The surface this binder covered was built around one helix of the target, whose small and hydrophobic side chains lay beside a patch of strands and loops, with charged residues along the edges. The target was a ketosteroid isomerase-like protein from Pseudoteredinibacter, possibly just one domain of it.

The target sequence: MTDVLIQTRLQLLKDFAQAWNDHDIDALMACMAEGCRFDSSAGADVFGKRAEGVEAVKASYEAIFTVFPDAKWNEDSHFVAGDRGVSEWRFTGTKADGSSVNLMGCDLFVFEGDKILVKDSYRKNPA

We began with this 65-residue minibinder: SEEEEEDEIQQEPDAQVIADILIDMYEWINGPLSPEEEREIRAEFLRLLRPINRRNARERRAAAQ

Predicted complex (target, then binder):
């Protein structure tokens, strides 16, 4: 793994986090590889709930912005190890009762070239 | 009719996958839902997602030709 590719992938994760915080669907999808996949943090399957392909992944991201318009992934921190990466973040938003949510989570990534092939999300469960 | 087409679009597997993802995130943020609450909130999410789900249904039909 060359230092240039590692730095490119690290910058990709920073750009991806910025796009999430901007609610910028075009910037988000510019980071995703053709044939990408999103595994959400919960669901009936061992991997949670899976959106496969650019159309389904884009629709899932758009839906999140639509339903949770004040969602932010704060204080994002990233590292890359070969074809794998991690982003850690602190999610904030507004609950249905008007109070605040403030919970940690992370994403595990598989890269393909200078793009994200797999985004696999994990979240801290509230007590 | 447009109502019948809307019902079909909302029942598509990809529309239900997106709704499941949102319900899981909603429960993560707000706590567990009763079955009745989940049905109500799922219906609201499907209404909010109508433009996205209609676009996806159109693209699916075009790809199948």
């Amino acid at each position: 793994m060359t230092d240039v590719l590692i730095q490119t992938r690290l910058q990709l994760l920073k750009d991806f986090a910025q796009a999430w915080n901007d609610h910028d669907i075009d910037a988000l999808m510019a980071c995703m590889a053709e044939g990408c996949r999103f595994d959400s943090s919960a669901g009936a399957d061992v991997f949670g709930k899976r959106a496969e392909g650019v159309e389904a992944v884009k629709a899932s991201y758009e839906a999140i912005f639509t339903v949770f318009p004040d969602a932010k992934w704060n204080e994002d921190s990233h590292f890359v190890a070969g074809d794998r990466g991690v982003s850690e973040w602190r999610f904030t938003g507004t609950k249905a009762d008007g109070s605040s949510v403030n919970l940690m989570g992370c994403d595990l990534f598989v890269f393909e070239g200078d793009k994200i092939l797999v985004k696999d999300s994990y979240r801290k469960n509230p007590a | 009719s447009e109502e019948e087409e809307e019902d079909e679009i909302q029942q598509e597997p990809d529309a239900q996958v997106i709704a499941d993802i949102l319900i899981d995130m909603y429960e993560w943020i707000n706590g567990p839902l009763s079955p009745e609450e989940e049905r109500e909130i799922r219906a609201e999410f499907l209404r909010l997602l109508r433009p996205i789900n209609r676009r996806n249904a159109r693209e699916r039909r075009a790809a199948a030709q």

Every structure and binding outcome here was computed, and none was measured in an experiment.

The binder's first helix laid Ile21, Leu22, Met25, Trp28 and Ile29 against a largely hydrophobic stretch that included the target's Phe38, Ile64, Phe68 and Phe91. Its second helix ran along the target's helix, from Glu55 to Val67. At each step, a script made mutations in the best design so far, which we will call the reference. Mutated residues always belong to the binder.

## Tyr26 to Phe

Taken alone, the Tyr26 to Phe variant was predicted to bind less tightly than the reference, which remained the starting design. Both rings rested on the target's Phe68, and the binder's Asp14 even gained a contact with the target's Ala56. The hydroxyl may have mattered, but the contacts did not explain the loss.

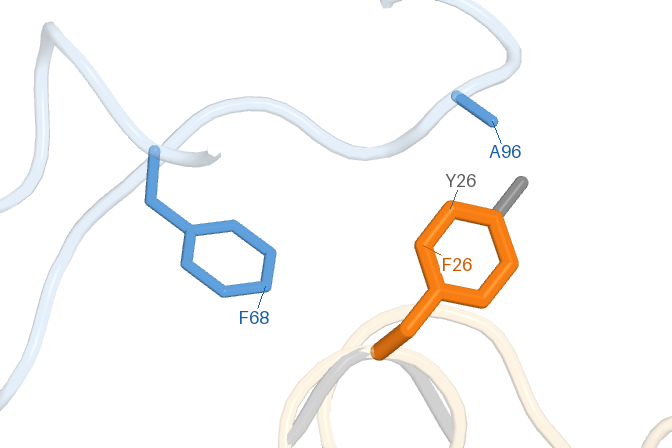
Tyr26 to Phe beside the target's Phe68 and Ala96, with the old side chain gray, the new one orange and target residues blue. Each close-up shows one of several predicted models, with close polar atoms joined by dashes; a bond that most other predictions lack is treated as absent in the text.

## Asp24 to Pro, Glu59 to Leu

Asp24 to Pro with Glu59 to Leu gave a large loss in predicted affinity, and we kept the reference. Asp24 had leaned on the target's Ala42, while Glu59 had sat near the like-charged target Glu55. The variant could not be placed reliably. Proline inside a helix disrupts backbone hydrogen bonding, making it a plausible, though untested, cause.

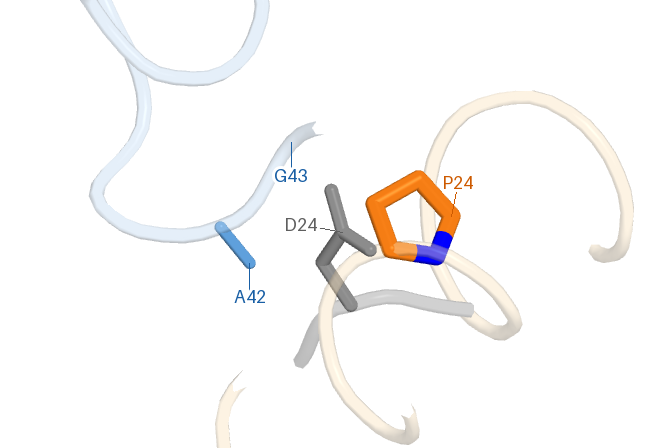
Asp24 to Pro, with the target's Ala42 and Gly43.

## Asn56 to Ile

Introduced into this binder, Asn56 to Ile was a predicted improvement for binding, and it became part of the reference. Asparagine had only grazed the target's Glu55 and Ala59, whereas isoleucine settled against Ala59. An exposed alanine offers just a methyl group, which a hydrophobic side chain probably covered better than a polar amide could.

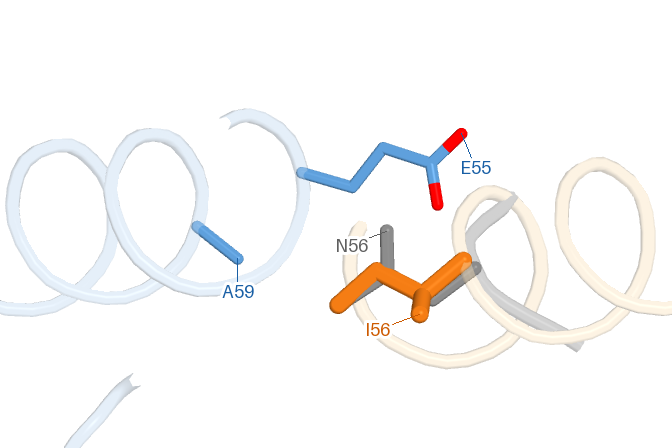
Asn56 to Ile, with the target's Glu55 and Ala59.

## Ile18 to Val, Ile52 to Arg

Taken together, Ile18 to Val and Ile52 to Arg were expected to bind far less tightly than the reference, and both were dropped. Each isoleucine had touched the target's Ala59, with Ile52 also reaching Glu62. No dependable binding position emerged. Shortening one side chain or charging the other could have spoiled the cover over that alanine.

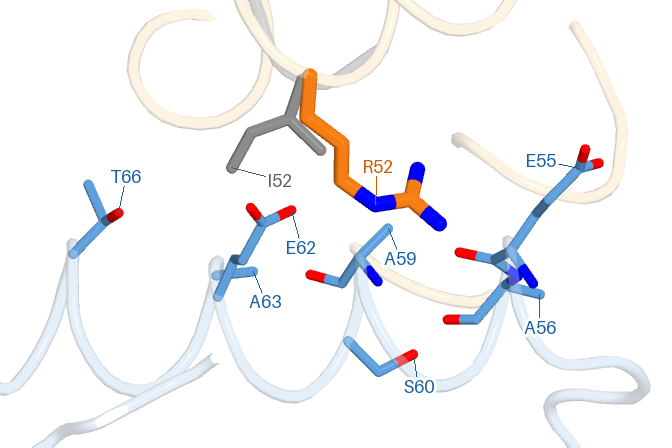
Ile52 to Arg, laid onto the earlier design's pose, near the target's Ala59, Glu62 and Ala63.

## Leu48 to Ile, Leu49 to Val

Leu48 to Ile with Leu49 to Val brought a gain in predicted affinity, and both were carried forward. Leu48 had no lasting contact, but Ile48 met the target's Thr66. Val49 largely withdrew from the target's Ala63, which the binder's Ile52 now reached.

Further along, the binder's Ile56 added the target's Glu55 and Lys58, and the binder's Glu59 no longer sat close to Glu55. The second helix seemed to have settled more snugly, though neither mutation could be credited separately.

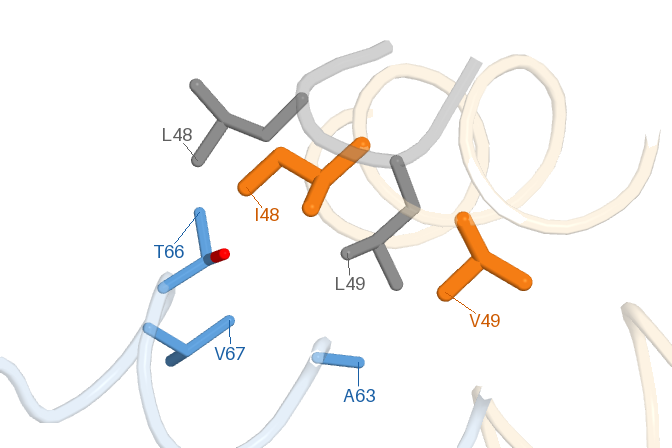
Leu48 to Ile and Leu49 to Val, with the target's Ala63, Thr66 and Val67.

## Leu22 to Asp

In this binder, Leu22 to Asp was a severe setback for predicted binding, and leucine stayed. It had nestled among the target's Ala63, Ile64 and Val67, and the aspartate variant had no trustworthy pose. Burying a carboxylate there would probably strip away its water without supplying a polar partner.

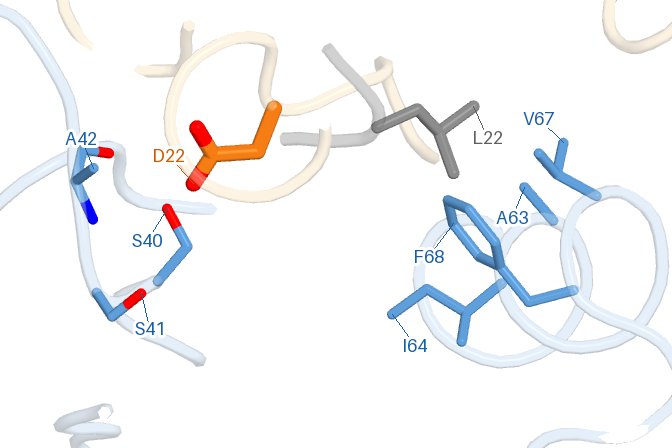
Leu22 to Asp, laid onto the earlier design's pose, near the target's Ala63, Ile64 and Val67.

## Ile9 to Leu, Ile21 to Met

As a pair, Ile9 to Leu and Ile21 to Met were predicted to bind about as tightly as the reference, which stood. Position 9 made no stable contact either way. Met21 preserved isoleucine's contacts with the target's Phe38, Ser40 and Lys49 and extended to Arg50 and Ala51. The longer reach brought no evident benefit, perhaps because a flexible chain costs more to immobilize.

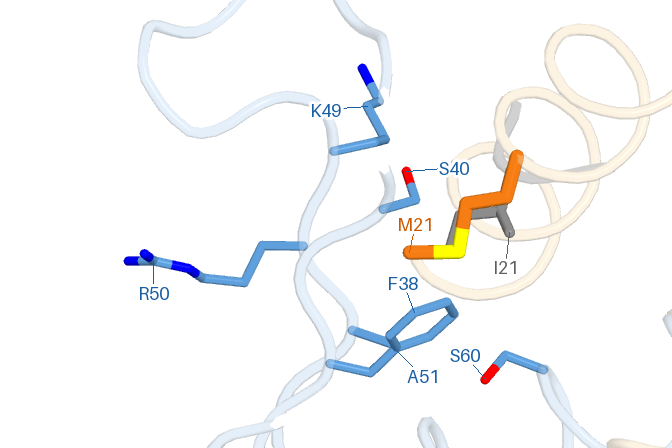
Ile21 to Met, with the target's Phe38, Ser40, Lys49, Arg50 and Ala51.

## Ile52 to Leu, Arg55 to Gln

With Ile52 to Leu and Arg55 to Gln, predicted affinity fell sharply, and neither was retained. Ile52 had covered the target's Ala59, Glu62 and Ala63. Arg55 had formed a salt bridge with the target's Glu62 while lying near the positive Lys58. The variant's placement was uncertain, so altered branching and the missing charge both remained possible explanations.

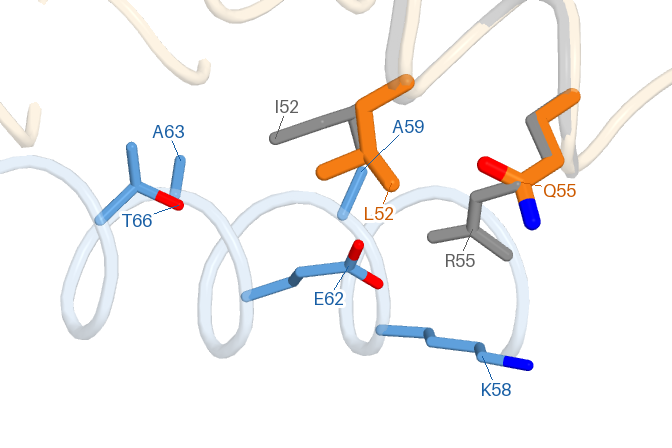
Ile52 to Leu and Arg55 to Gln, laid onto the earlier design's pose, near the target's Lys58, Ala59, Glu62 and Ala63.

## Gln11 to Pro, Ile56 to Val

Introduced together, Gln11 to Pro and Ile56 to Val were a major setback for modelled binding, leaving the reference unchanged. Gln11 had no steady partner, while Ile56 had lain across the target's Glu55, Lys58 and Ala59. The variant found no convincing pose. Valine may have been too short, or proline may have disturbed the first helix.

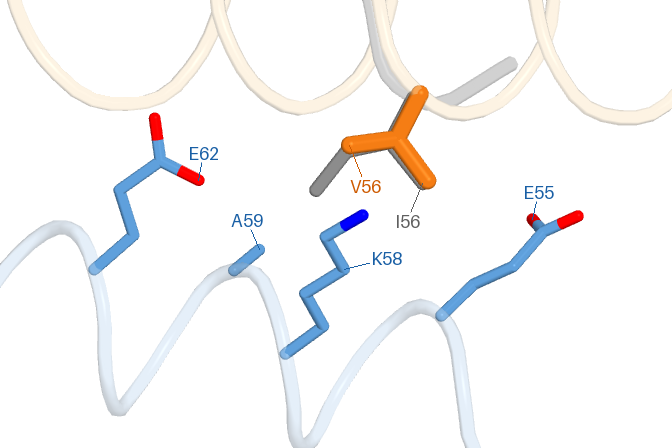
Ile56 to Val, laid onto the earlier design's pose, near the target's Glu55, Lys58 and Ala59.

## Met25 to Phe, Ile56 to Glu

The variant carrying Met25 to Phe and Ile56 to Glu was expected to bind much more weakly than the reference and was set aside. Phe25 kept methionine's contacts with the target's Ile64, Phe68 and Phe91, gaining Trp73 but losing Arg123. Glu56 traded hydrophobic packing for a salt bridge with the target's Lys58, close to the like-charged Glu62.

Salt bridges from the binder's Glu59 to the target's Lys58, and from the binder's Arg60 to the target's Glu55, also disappeared. The new charge pair apparently could not offset the combined changes.

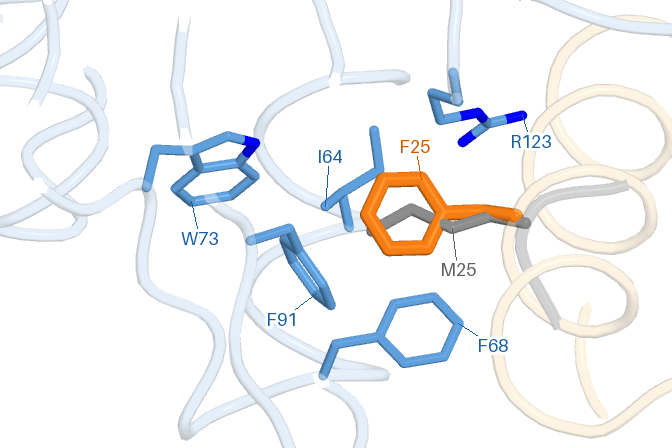
Met25 to Phe, with the target's Ile64, Phe68, Trp73, Phe91 and Arg123.

## Met25 to Leu

Met25 to Leu produced a steep drop in predicted affinity, so methionine remained. It had reached in among the target's Ile64, Phe68, Phe91 and Arg123, whereas the leucine variant could not be positioned with confidence. Hydrophobicity alone seemed insufficient. This pocket may have needed a slender, flexible chain, which neither leucine nor phenylalanine offered.

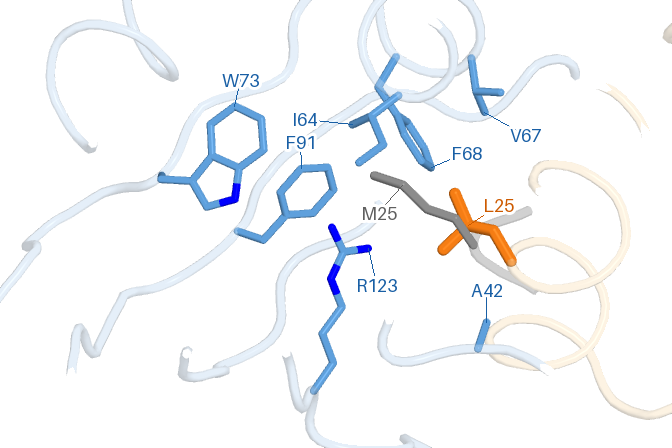
Met25 to Leu, with the target's Ile64, Phe68, Phe91 and Arg123.

## Asp24 to Arg, Tyr26 to Gln

Placed in this binder, Asp24 to Arg and Tyr26 to Gln were a heavy blow to predicted binding, and we kept neither. The original residues had touched the target's Ala42 and Phe68, respectively, and the variant gave no reliable arrangement. Reversing a charge near the target's Lys49 could have hurt, as could removing the ring beside Phe68.

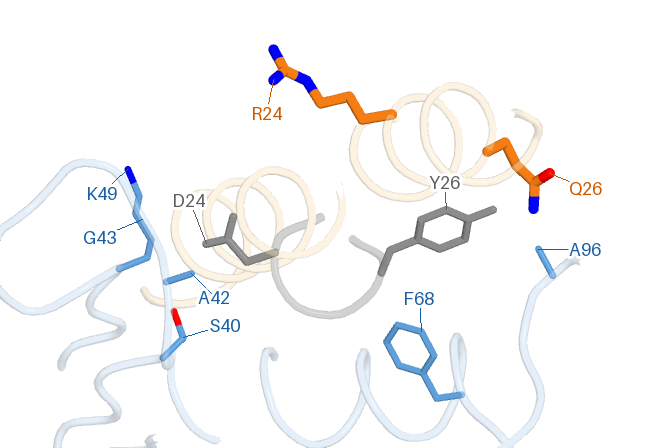
Asp24 to Arg and Tyr26 to Gln, laid onto the earlier design's pose, near the target's Ala42, Lys49 and Phe68.

## Pro51 to Arg, Asn53 to Leu

Taken together, Pro51 to Arg and Asn53 to Leu were predicted to bind more tightly than the reference, and this variant replaced it. Position 51 had no steady target contact before or after. Asn53 had merely brushed the target's Ala59, but Leu53 rested against it. The binder's Asp14 and Ile18 also gained the target's Ala56, although the binder's Glu59 lost its salt bridge with the target's Lys58.

Once again, hydrocarbon had replaced an amide beside Ala59. Removing proline may also have steadied the second helix, so the credit could not be divided.

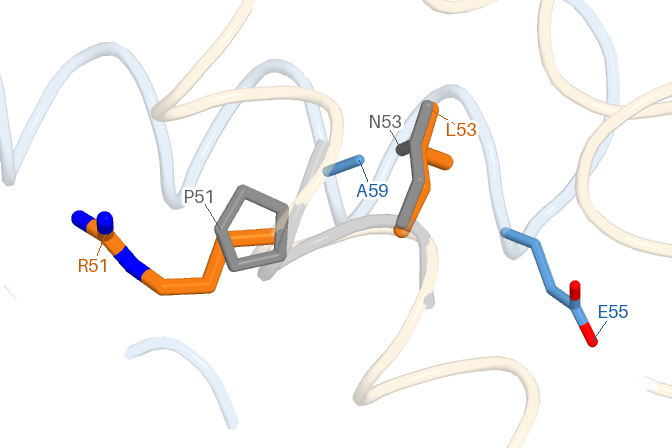
Pro51 to Arg and Asn53 to Leu, with the target's Glu55 and Ala59.

## Arg60 to Lys

Arg60 to Lys left predicted affinity about level, and the reference kept its arginine. Lysine preserved the salt bridge with the target's Glu55 but lost the accompanying packing. Either positive side chain seemed adequate at this edge.

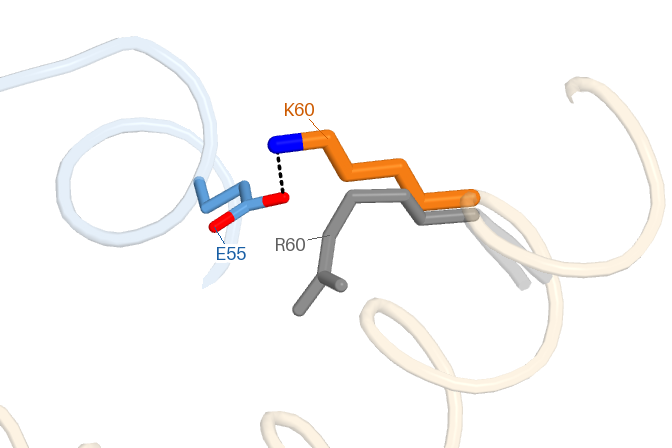
Arg60 to Lys, with the target's Glu55.

## Val17 to Leu, Val49 to Trp

Introduced together, Val17 to Leu and Val49 to Trp were a large setback for computed binding, and both were discarded. Val17 had only skimmed the target's Lys49, Arg50 and Ala51, as Val49 had its Ala63. The variant had no credible pose. Light contact need not mean spare room, and the added bulk may have crowded the interface or the binder's own core.

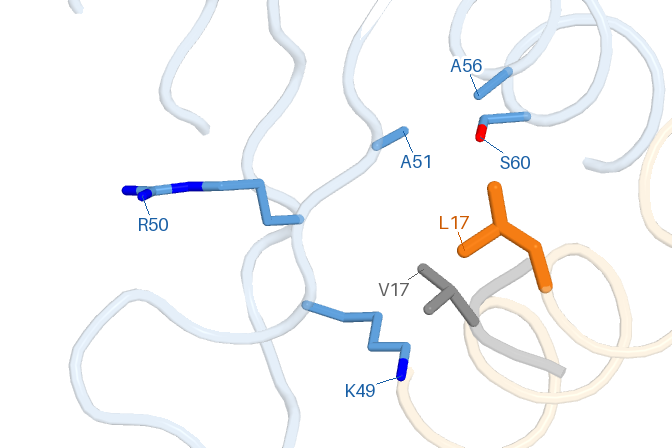
Val17 to Leu, with the target's Lys49, Arg50 and Ala51.

## Leu22 to Ile

Taken alone, the Leu22 to Ile variant was expected to bind about as tightly as the reference, so leucine stayed. Isoleucine held on to the target's Ala63, Ile64 and Val67 and added Phe68. Set beside the aspartate result, this suggested a site that needed hydrophobic character but tolerated different branching.

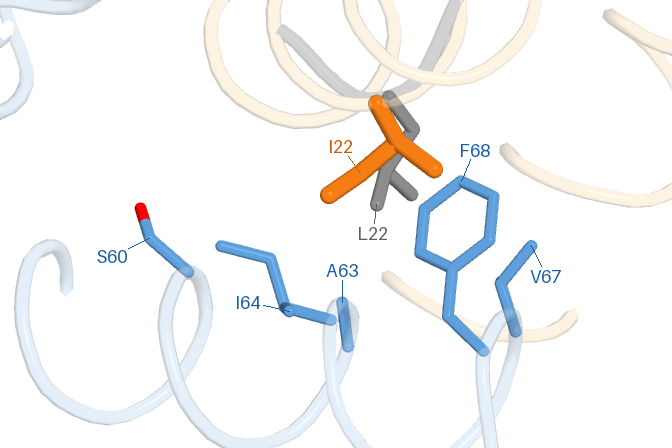
Leu22 to Ile, with the target's Ala63, Ile64, Val67 and Phe68.

## Ile29 to Val, Arg55 to Glu

Ile29 to Val with Arg55 to Glu gave roughly unchanged predicted affinity, and the reference stood. Valine retained isoleucine's contacts with the target's Phe68, Phe91, Lys95 and Val101. At position 55, the salt bridge with the target's Glu62 became a like-charge encounter, but the positive charge beside the target's Lys58 was gone, and the binder's Glu59 paired with Lys58 again.

These effects may have cancelled. Arg55 thus looked dispensable, hinting that Ile52 to Leu had been the costlier half of the earlier pair.

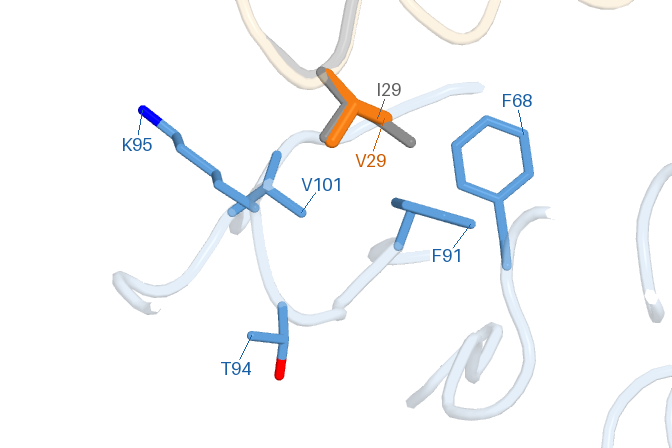
Ile29 to Val, with the target's Phe68, Phe91, Lys95 and Val101.

## Tyr26 to Ser, Leu53 to Ile

In this binder, Tyr26 to Ser with Leu53 to Ile was a serious setback for predicted binding, and neither was adopted. Tyr26 had covered the target's Phe68 and Leu53 its Ala59, and the variant could not be placed securely. Losing the ring was a plausible cause, although the new branching at position 53 could also have contributed.

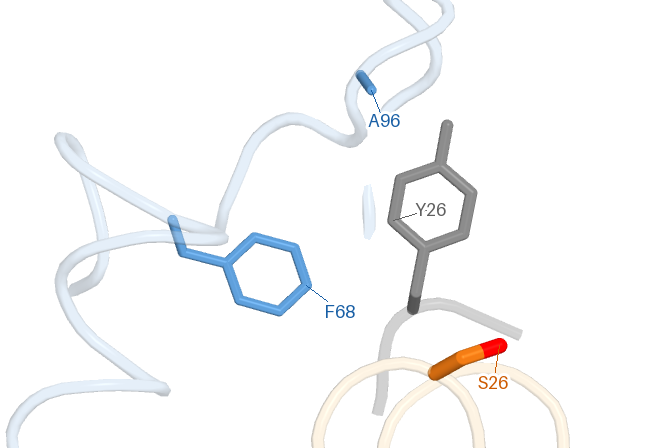
Tyr26 to Ser, with the target's Phe68 and Ala96.

## What the target asked of a binder

The best design carried Leu48 to Ile, Leu49 to Val, Pro51 to Arg, Asn53 to Leu and Asn56 to Ile, all in the second helix. It was predicted to bind far better than the start, with a confidently modelled interface.

Its sequence: SEEEEEDEIQQEPDAQVIADILIDMYEWINGPLSPEEEREIRAEFLRIVRRILRRIARERRAAAQ

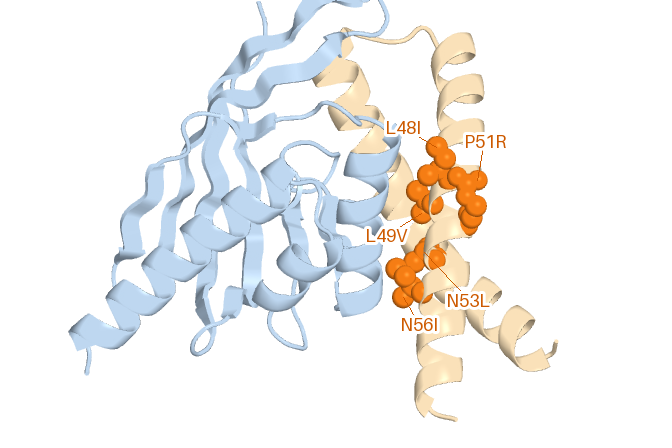
The whole final complex, with the target pale blue, the binder pale orange and side chains that differ from the start as orange spheres.

On the binder's first helix, the predictions favored a hydrophobic core: Ile or Met at 21, Leu or Ile at 22, Met specifically at 25, Tyr at 26, and Ile or Val at 29. The binder's Trp28 and Asn30 hydrogen-bonded to the target's backbone at Lys124 and Ala96, and its Asp20 paired with the target's Lys49, though none was varied.

On the second helix, they favored aliphatic cover for the target's Ala59, Ala63 and Thr66, supplied by the binder's Ile48, Ile52, Leu53 and Ile56, with help from Ile18. Edge charges were more forgiving, with Arg or Lys serving at 60 and a reversal tolerated at 55.

Above all, the predictions argued against charge at binder position 22 and against replacing Met25 or Tyr26. More tentatively, because these mutations came in pairs, they disfavored new prolines in the first helix, extra bulk at 17 and 49, and exchanging the isoleucines at 18, 52 and 56.